Shaping an antibody Fv against a TACK group transcription elongation factor

A glutamate at the end of a strand, just before an acidic loop, marks this site on a transcription elongation factor from the TACK group. Nothing here rests on a binding measurement: every structure and every effect is predicted.

The target sequence is: MGRKKRRRTFALKRVKRQSSMFRCPSCQHTSIVIDIDRKAGIARISCINCGLKRTIEVGEEEEQVDVYARFYDSFTEGT

The starting Fv is: VH: QVQLQQSGSELVRPGASVKLSCKASGYTFTSHNIHWVKQRPGQGLEWIGTINPRTGDAYYDEKFKNKATLTVDTSSSTAFMQLSSLTSEDSAVYFCTRNGKVGGIITFFAYWGQGTLVTVSA VL: QAVVTQESALTTSPGETVTLTCRSSTGAVTESHYVNWVQEKPDHFFTGLIGDTDIRVPGVPARFSGSLIGHKAALTITGAQTEDESVYFCALSHSNRLVFGGGTKLTVL

The predicted pose of the binder on its target:
């Protein structure tokens, strides 16, 4: 959805979490934060409103929006 | 039942290559990353690398990136590791191990194959 | 470059509570290290126990628990049993690598 201005400096020089928050499929607030650890091959998905936590395995070329889409589909399918 | 069935032991000469296999069953093969782990006699464990069978992307420890090559064949639900330019330092037991997932949270090294012994002998 | 350190050996008795620790040479162990614990039984029989610090793998007995204590990761066995005699490895995700500790040999007498 809204990927923009993602190119930034390190933590002090860029605010990682300000780039995107996504709608939580559990509590419906726009409070999902996605942290991709490309070297571990996983992403951490957390809702700062309701405390939902998930991790999923990610490919090299996946961005936050791609991770969110797969997480959302997986969550809503009830598997 | 999640099962990872590894290929049989290998006796190989220095300088040769060997390709080890890890056949998965009991789950959707593309849904979980597979790691490869080395154990030398009387020693602990070393992570070699990880492959994502959904994407084919492989990630290696720096020590092994010029030694090991990880691939998958999704049609046979099999992961492979090729070891090249073998030396006596490569004599070890090699394991494939799969991530698990509990309540939507990944657990690394959850399920293990039985191991493949590789002996490099002149 | 990180070295992950575990006690080389510990001895306990049936029914006792024992805690194994896992320390990193680079600093405090945190949730971002994705700590995992693995059990090795004789003849290279490995099973996962705990992942992501405190999540039990299905089928693992409830007496096994994971936590972060005093800048270390910990595996606690509450009410140790004789079949818990094994080697236990921790693993950390650190600096683009998964790093195993040296393993703790637990004896239950």
């Amino acid at each position: 959805m809204g990927r923009k201005k993602r190119r930034r400096t390190f933590a002090l020089k860029r605010v990682k979490r300000q780039s995107s928050m996504f709608r939580c499929p559990s509590c419906q607030h726009t409070s999902i934060v996605i942290d991709i650890d490309r070297k571990a091959g996983i992403a951490r998905i957390s809702c700062i409103n309701c405390g939902l936590k998930r991790t999923i395995e990610v490919g090299e070329e996946e961005e936050q929006v791609d991770v969110y889409a797969r997480f959302y589909d997986s969550f809503t399918e009830g598997t | 039942q999640v099962q990872l069935q590894q290929s049989g032991s290998e006796l190989v000469r220095p300088g040769a290559s060997v390709k080890l296999s890890c056949k998965a069953s009991g789950y959707t093969f593309t849904s979980h990353n597979i790691h490869w782990v080395k154990q030398r006699p009387g020693q602990g464990l070393e992570w070699i690398g990880t492959i994502n069978p959904r994407t084919g992307d492989a990630y290696y420890d720096e020590k092994f990136k010029n030694k090991a090559t990880l691939t998958v064949d999704t049609s046979s639900s099999t992961a492979f590791m090729q070891l090249s330019s073998l030396t006596s330092e490569d004599s070890a037991v090699y394991f494939c191990t799969r991530n698990g997932k509990v309540g939507g949270i990944i657990t690394f090294f959850a399920y293990w194959g039985q191991g493949t012994l590789v002996t490099v002998s002149a | 470059q990180a070295v992950v350190t575990q006690e080389s050996a510990l001895t306990t008795s049936p029914g006792e509570t024992v805690t194994l620790t896992c320390r990193s040479s680079t600093g405090a162990v945190t949730e971002s290290h994705y700590v995992n614990w693995v059990q090795e039984k004789p003849d290279h029989f490995f099973t996962g126990l705990i992942g992501d610090t405190d999540i039990r793998v299905p089928g693992v007995p409830a007496r096994f628990s994971g936590s972060l204590i005093g800048h270390k990761a910990a595996l606690t066995i509450t009410g140790a049993q004789t079949e818990d005699e094994s080697v236990y490895f921790c693993a950390l995700s650190h600096s683009n690598r998964l790093v195993f500790g040296g393993g703790t040999k637990l004896t239950v007498l």

Numbering runs sequentially along each chain, and residues without a heavy-chain or light-chain label are the target's. Each candidate is compared with the parent sequence, the best design so far.

What do heavy-chain Asn33Ser and Asp57Ala do together? The predicted effect is strongly negative. In the parent, the CDR-H1 asparagine lies against target Glu57 and bonds to it through its own backbone, while the CDR-H2 aspartate hydrogen-bonds to the backbone of Glu60. The candidate has no reliable pose, so neither substitution can be singled out.

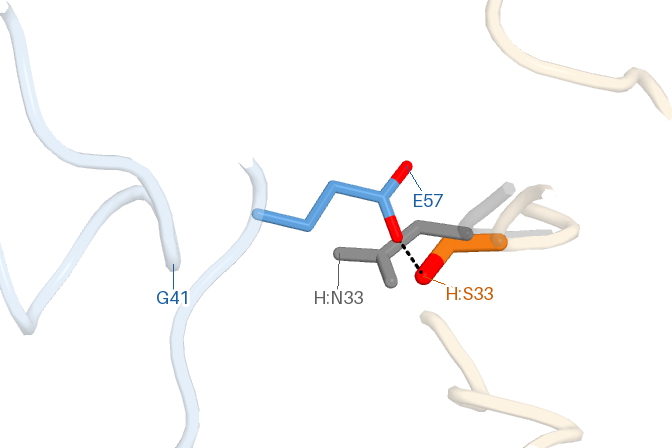
Heavy-chain Asn33Ser near Gly41 and Glu57, with the old side chain gray, the new one orange and target residues blue. Only one of the repeated predictions is pictured each time, with dashes for its possible hydrogen bonds; the discussion ignores those that don't recur across predictions.

How does heavy-chain Ile106Val fare with light-chain Val57Ile? The predicted effect is positive, and both enter the parent sequence. The smaller CDR-H3 valine still packs against target Ile42, Thr55, Ile56 and Glu57 and keeps the backbone bond to Thr55. The CDR-L2 position makes no lasting contact either way. Light-chain Tyr34 gains a hydrogen bond to Asp37 and packing on Ala40, which may outweigh some lost heavy-chain contacts.

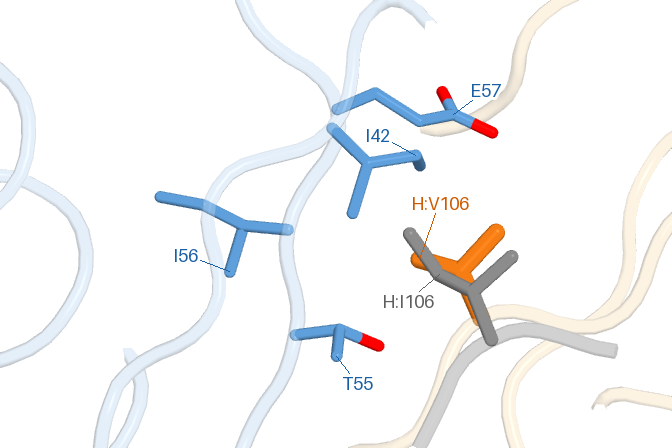
Heavy-chain Ile106Val among target Ile42, Thr55, Ile56 and Glu57.

What comes of heavy-chain Pro53Thr with light-chain Asn96Asp? This pair has a positive predicted effect and is carried forward. The CDR-H2 position stays off the target, while the CDR-L3 aspartate only grazes Lys39, where asparagine packed and made a backbone bond. Charge attraction to that lysine is conceivable, and heavy-chain Asn52 regains a bond to the Val58 backbone, but the contacts do not clearly explain the gain.

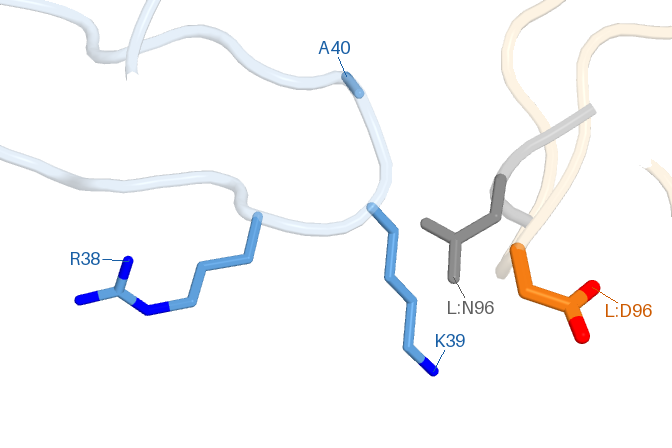
Light-chain Asn96Asp beside target Arg38, Lys39 and Ala40.

What happens when heavy-chain Asn33Arg and Asp57Lys bring positive charge to the acidic loop? The predicted effect is negative, and large. The lysine forms a salt bridge with target Glu60 and the arginine reaches the Val58 backbone, but the former backbone bonds to Glu60 and Glu57 disappear. So do those from heavy-chain Asn52 and Lys101. Complementary charge apparently cannot repay this disruption.

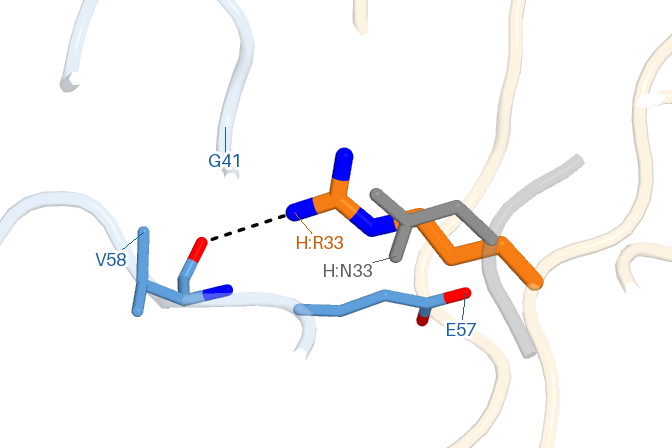
Heavy-chain Asn33Arg with target Gly41, Glu57 and Val58.

What about light-chain Glu31Thr and Ser93Asn? Here the predicted effect is negative. The CDR-L1 glutamate's backbone hydrogen-bonded to target Arg44, whereas threonine makes no stable contact. In CDR-L3, asparagine packs against Ala40, which serine only brushed. The lost link to Arg44 may cost more than that packing brings.

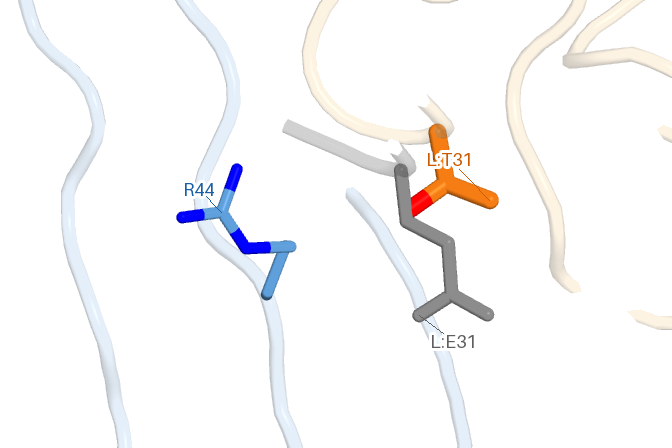
Light-chain Glu31Thr next to target Arg44.

And if light-chain Ser93Asn is paired with heavy-chain Phe29Leu? The predicted effect is positive, and both join the parent sequence. The longer asparagine again rests on target Ala40, while the CDR-H1 position makes no steady contact before or after. This casts suspicion on light-chain Glu31Thr in the previous candidate, although the credit here cannot be divided.

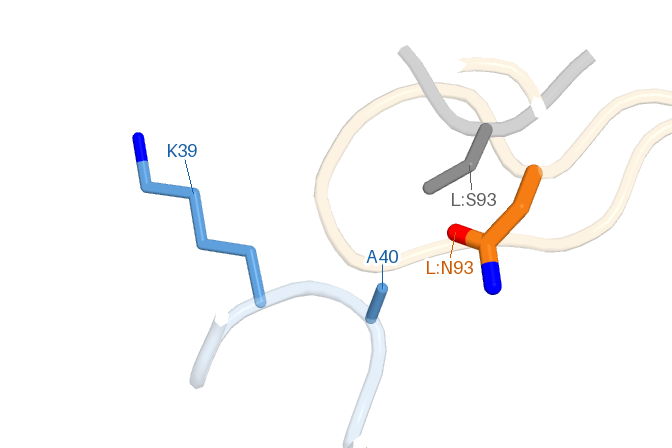
Light-chain Ser93Asn near target Lys39 and Ala40.

How do heavy-chain Asn33Val and Asn52Arg perform? Their predicted effect is strongly negative. Valine preserves the contacts with target Glu57, and the CDR-H2 arginine keeps the bond to the Val58 backbone while adding packing on Gly59. Heavy-chain Asp57, however, loses its bond to the Glu60 backbone, so the long arginine may be unsettling its neighbour.

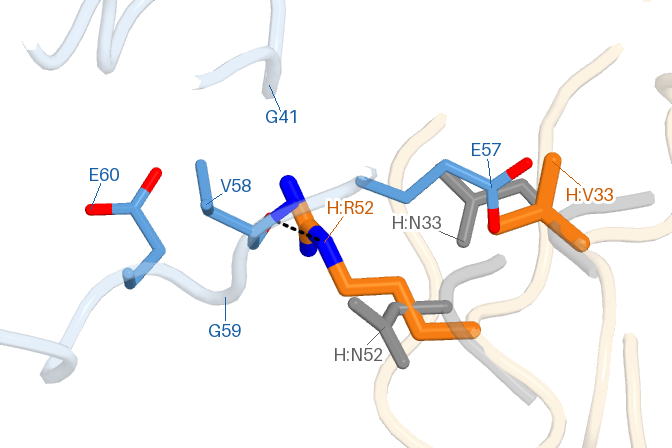
Heavy-chain Asn52Arg and Asn33Val with target Gly41, Glu57, Val58, Gly59 and Glu60.

What follows from heavy-chain Gly104Asn with light-chain Asp96Thr? A large negative effect is predicted, with no dependable pose. The CDR-H3 glycine paired backbone to backbone with target Thr55, while the light-chain aspartate only skimmed Lys39. Glycine permits backbone angles that are harder for other residues, which may matter here, though the pair is not separated.

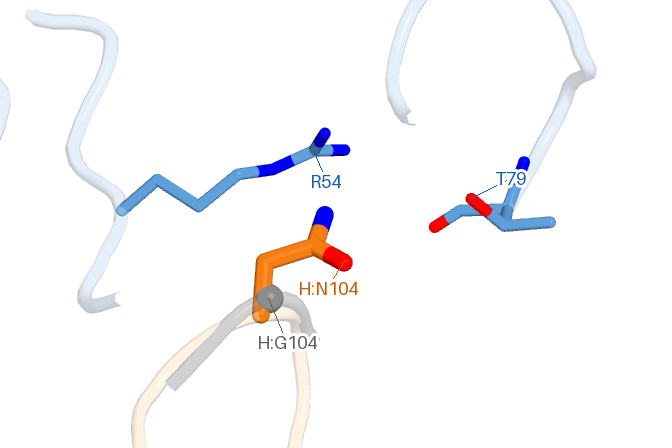
Heavy-chain Gly104Asn with target Arg54 and Thr79.

Where do heavy-chain Asn52Arg and Lys101Arg lead? They lead to a sharply negative predicted effect. The CDR-H3 arginine keeps the lysine's bond to the target Thr55 backbone. The CDR-H2 arginine gives up the Val58 bond and makes only glancing contact with the loop. Heavy-chain Asp57 again loses its Glu60 bond, which strengthens the inference that arginine fits poorly beside it.

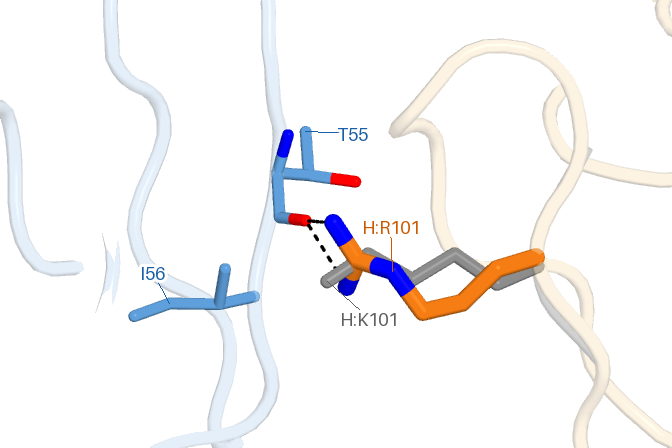
Heavy-chain Lys101Arg beside target Thr55 and Ile56.

What is the result of heavy-chain Leu29Ile and Phe108Ser? The predicted effect is negative. Neither CDR-H1 residue engages the target, but the CDR-H3 phenylalanine covered target Ile42, and the small, polar serine does not. That missing hydrophobic contact is the likelier cause, despite new packing on Glu60 elsewhere.

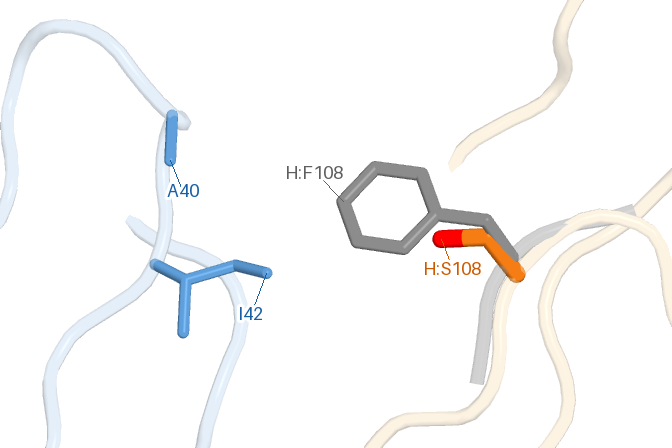
Heavy-chain Phe108Ser near target Ala40 and Ile42.

How does the Fv respond to light-chain Ser32Gly and Tyr34Phe, both in CDR-L1? The predicted effect is heavily negative. Glycine just brushes target Arg44, where serine had no steady contact. Tyrosine hydrogen-bonded to Asp37 and Arg44 and packed on Ala40. Phenylalanine, lacking the hydroxyl, loses those contacts and leans on Ile42 and Arg44, probably a poor exchange.

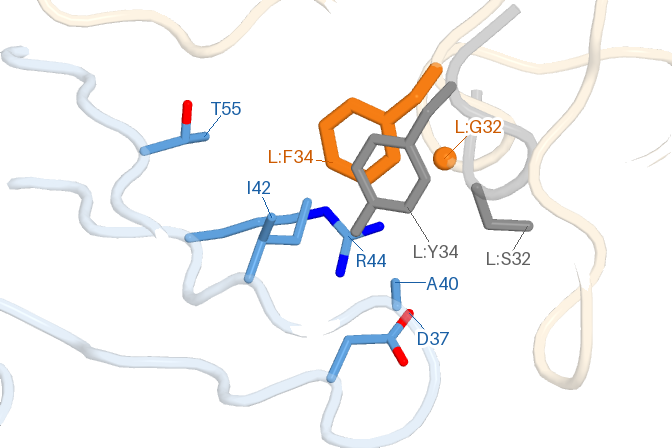
Light-chain Tyr34Phe and Ser32Gly with target Asp37, Ala40, Ile42, Arg44 and Thr55.

What if light-chain Tyr34Phe comes with heavy-chain Asp57Gly? For this candidate the predicted effect is strongly negative. Phenylalanine again trades hydrogen bonds for packing, and glycine cannot make the aspartate's bond to the target Glu60 backbone. Removing the like-charge pairing with Glu60 does not compensate, nor does a new bond from light-chain Asn93 to Asp37.

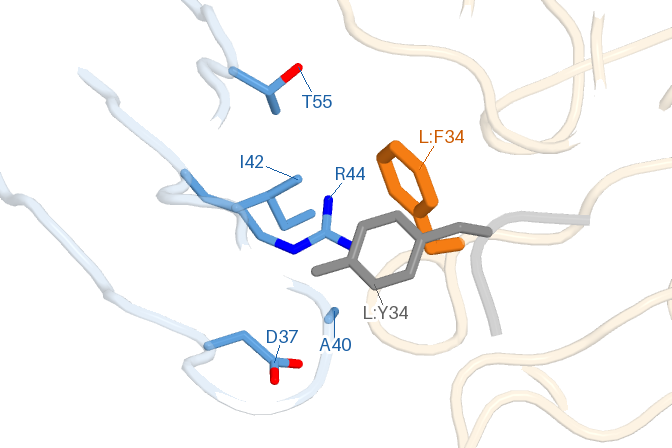
Light-chain Tyr34Phe with target Asp37, Ala40, Ile42, Arg44 and Thr55.

How do light-chain Tyr34His and Ser95Asp compare with the parent sequence? The predicted effect is negative by a wide margin. Histidine still bonds to target Arg44 but loses Asp37 and Ala40, perhaps because it is shorter. The CDR-L3 aspartate loses serine's faint contact with Lys39 and Ala40. Heavy-chain Val106 also comes away from Ile56 and Glu57, suggesting a wider shift.

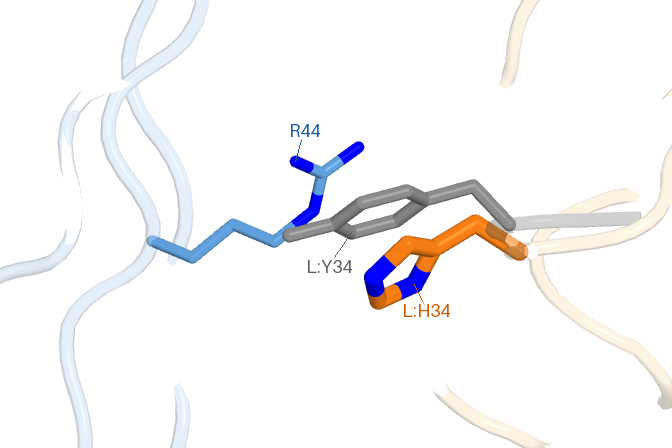
Light-chain Tyr34His at target Arg44, with the old binder laid onto the new pose.

What do heavy-chain Ile105Asp and light-chain Tyr34Arg bring? They bring a large negative predicted effect and no trustworthy pose. The CDR-H3 isoleucine packed against target Arg54, and the tyrosine bridged Asp37 and Arg44. Although each new residue has an opposite charge nearby, lost packing or repulsion from Arg44 could dominate; without a pose, this is conjecture.

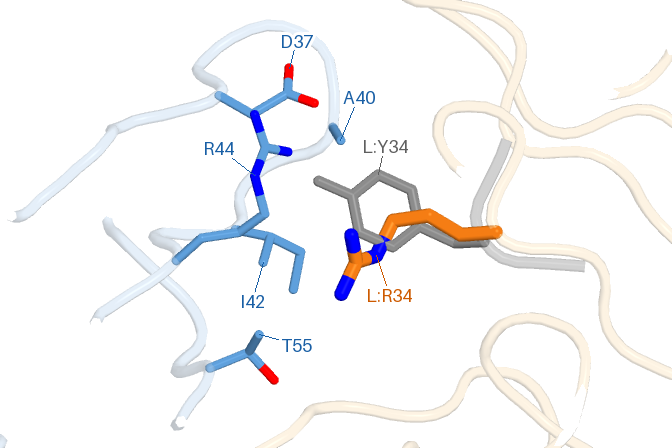
Light-chain Tyr34Arg laid onto the earlier design's pose, with target Asp37, Ala40, Ile42, Arg44 and Thr55.

What happens with heavy-chain Asn33Gly and light-chain Tyr34Phe? The effect is predicted to be strongly negative. Glycine keeps the backbone bond to target Glu57 but has no side chain to pack against it. Phenylalanine once more loses both hydrogen bonds. Its poor showing with three different partners points to the hydroxyl, although it is never tested alone.

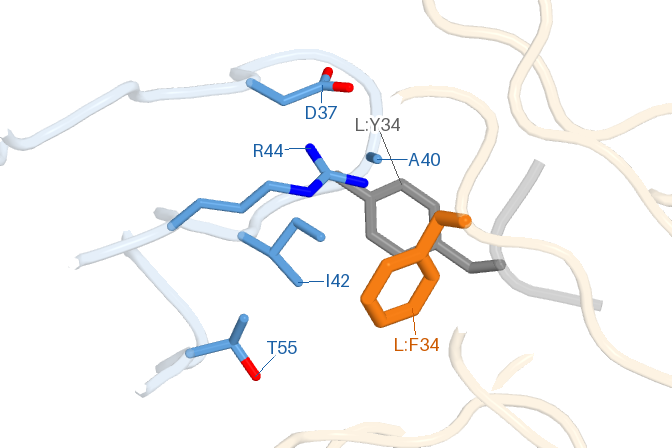
Light-chain Tyr34Phe amid target Asp37, Ala40, Ile42, Arg44 and Thr55.

How does heavy-chain Arg54Tyr do alongside light-chain Tyr34Thr? The predicted effect is deeply negative, and the pose is uncertain. The CDR-H2 arginine formed a salt bridge with target Glu62 and packed on helical Arg70 despite their like charges. Tyrosine cannot make that salt bridge, and threonine is probably too short to link Asp37 and Arg44. Either loss could be responsible.

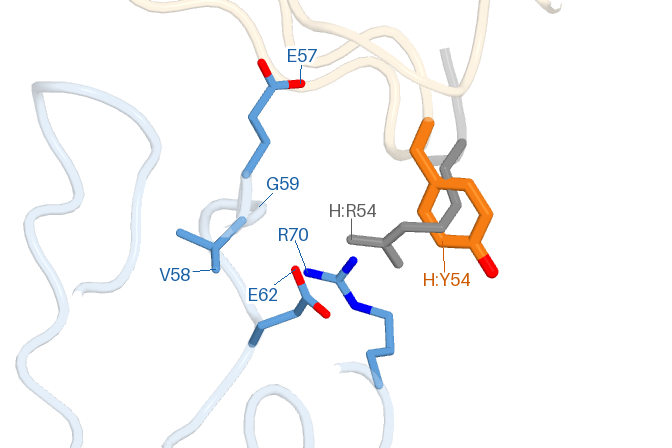
Heavy-chain Arg54Tyr with target Glu57, Val58, Gly59, Glu62 and Arg70.

The best design carries heavy-chain Phe29Leu, Pro53Thr and Ile106Val with light-chain Val57Ile, Ser93Asn and Asn96Asp. It is predicted to be far better than the start, and its interface is modelled with confidence.

Its sequence is: VH: QVQLQQSGSELVRPGASVKLSCKASGYTLTSHNIHWVKQRPGQGLEWIGTINTRTGDAYYDEKFKNKATLTVDTSSSTAFMQLSSLTSEDSAVYFCTRNGKVGGIVTFFAYWGQGTLVTVSA VL: QAVVTQESALTTSPGETVTLTCRSSTGAVTESHYVNWVQEKPDHFFTGLIGDTDIRIPGVPARFSGSLIGHKAALTITGAQTEDESVYFCALNHSDRLVFGGGTKLTVL

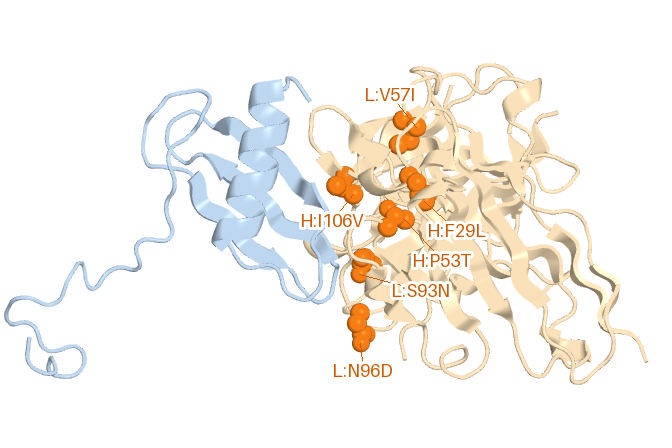
The whole final complex, with the target pale blue, the binder pale orange and side chains that differ from the start as orange spheres.

The predictions favor a binder that follows the target's backbone from Thr55 to Glu60. Heavy-chain Lys101, Gly104 and Val106 hydrogen-bond to Thr55, and heavy-chain Asn33 and Asn99 hold Glu57. Short polar side chains, heavy-chain Asn52 and Asp57, suit the backbone of Val58 and Glu60, while heavy-chain Arg54 supplies a positive charge for Glu62.

They also favor hydrophobic cover from heavy-chain Val106 and Phe108 over target Ile42, and from heavy-chain Ile105 against target Arg54. Light-chain Tyr34 offers the reach and hydroxyl to join Asp37 and Arg44, with light-chain Asn93 resting on Ala40.

The changes to avoid, on these predictions, are replacing that tyrosine, shrinking heavy-chain Phe108, adding a side chain at heavy-chain Gly104, dropping light-chain Glu31, and crowding the acidic loop with more long basic residues. Since every substitution comes with a partner, these preferences are inferences, best supported where different pairings agree.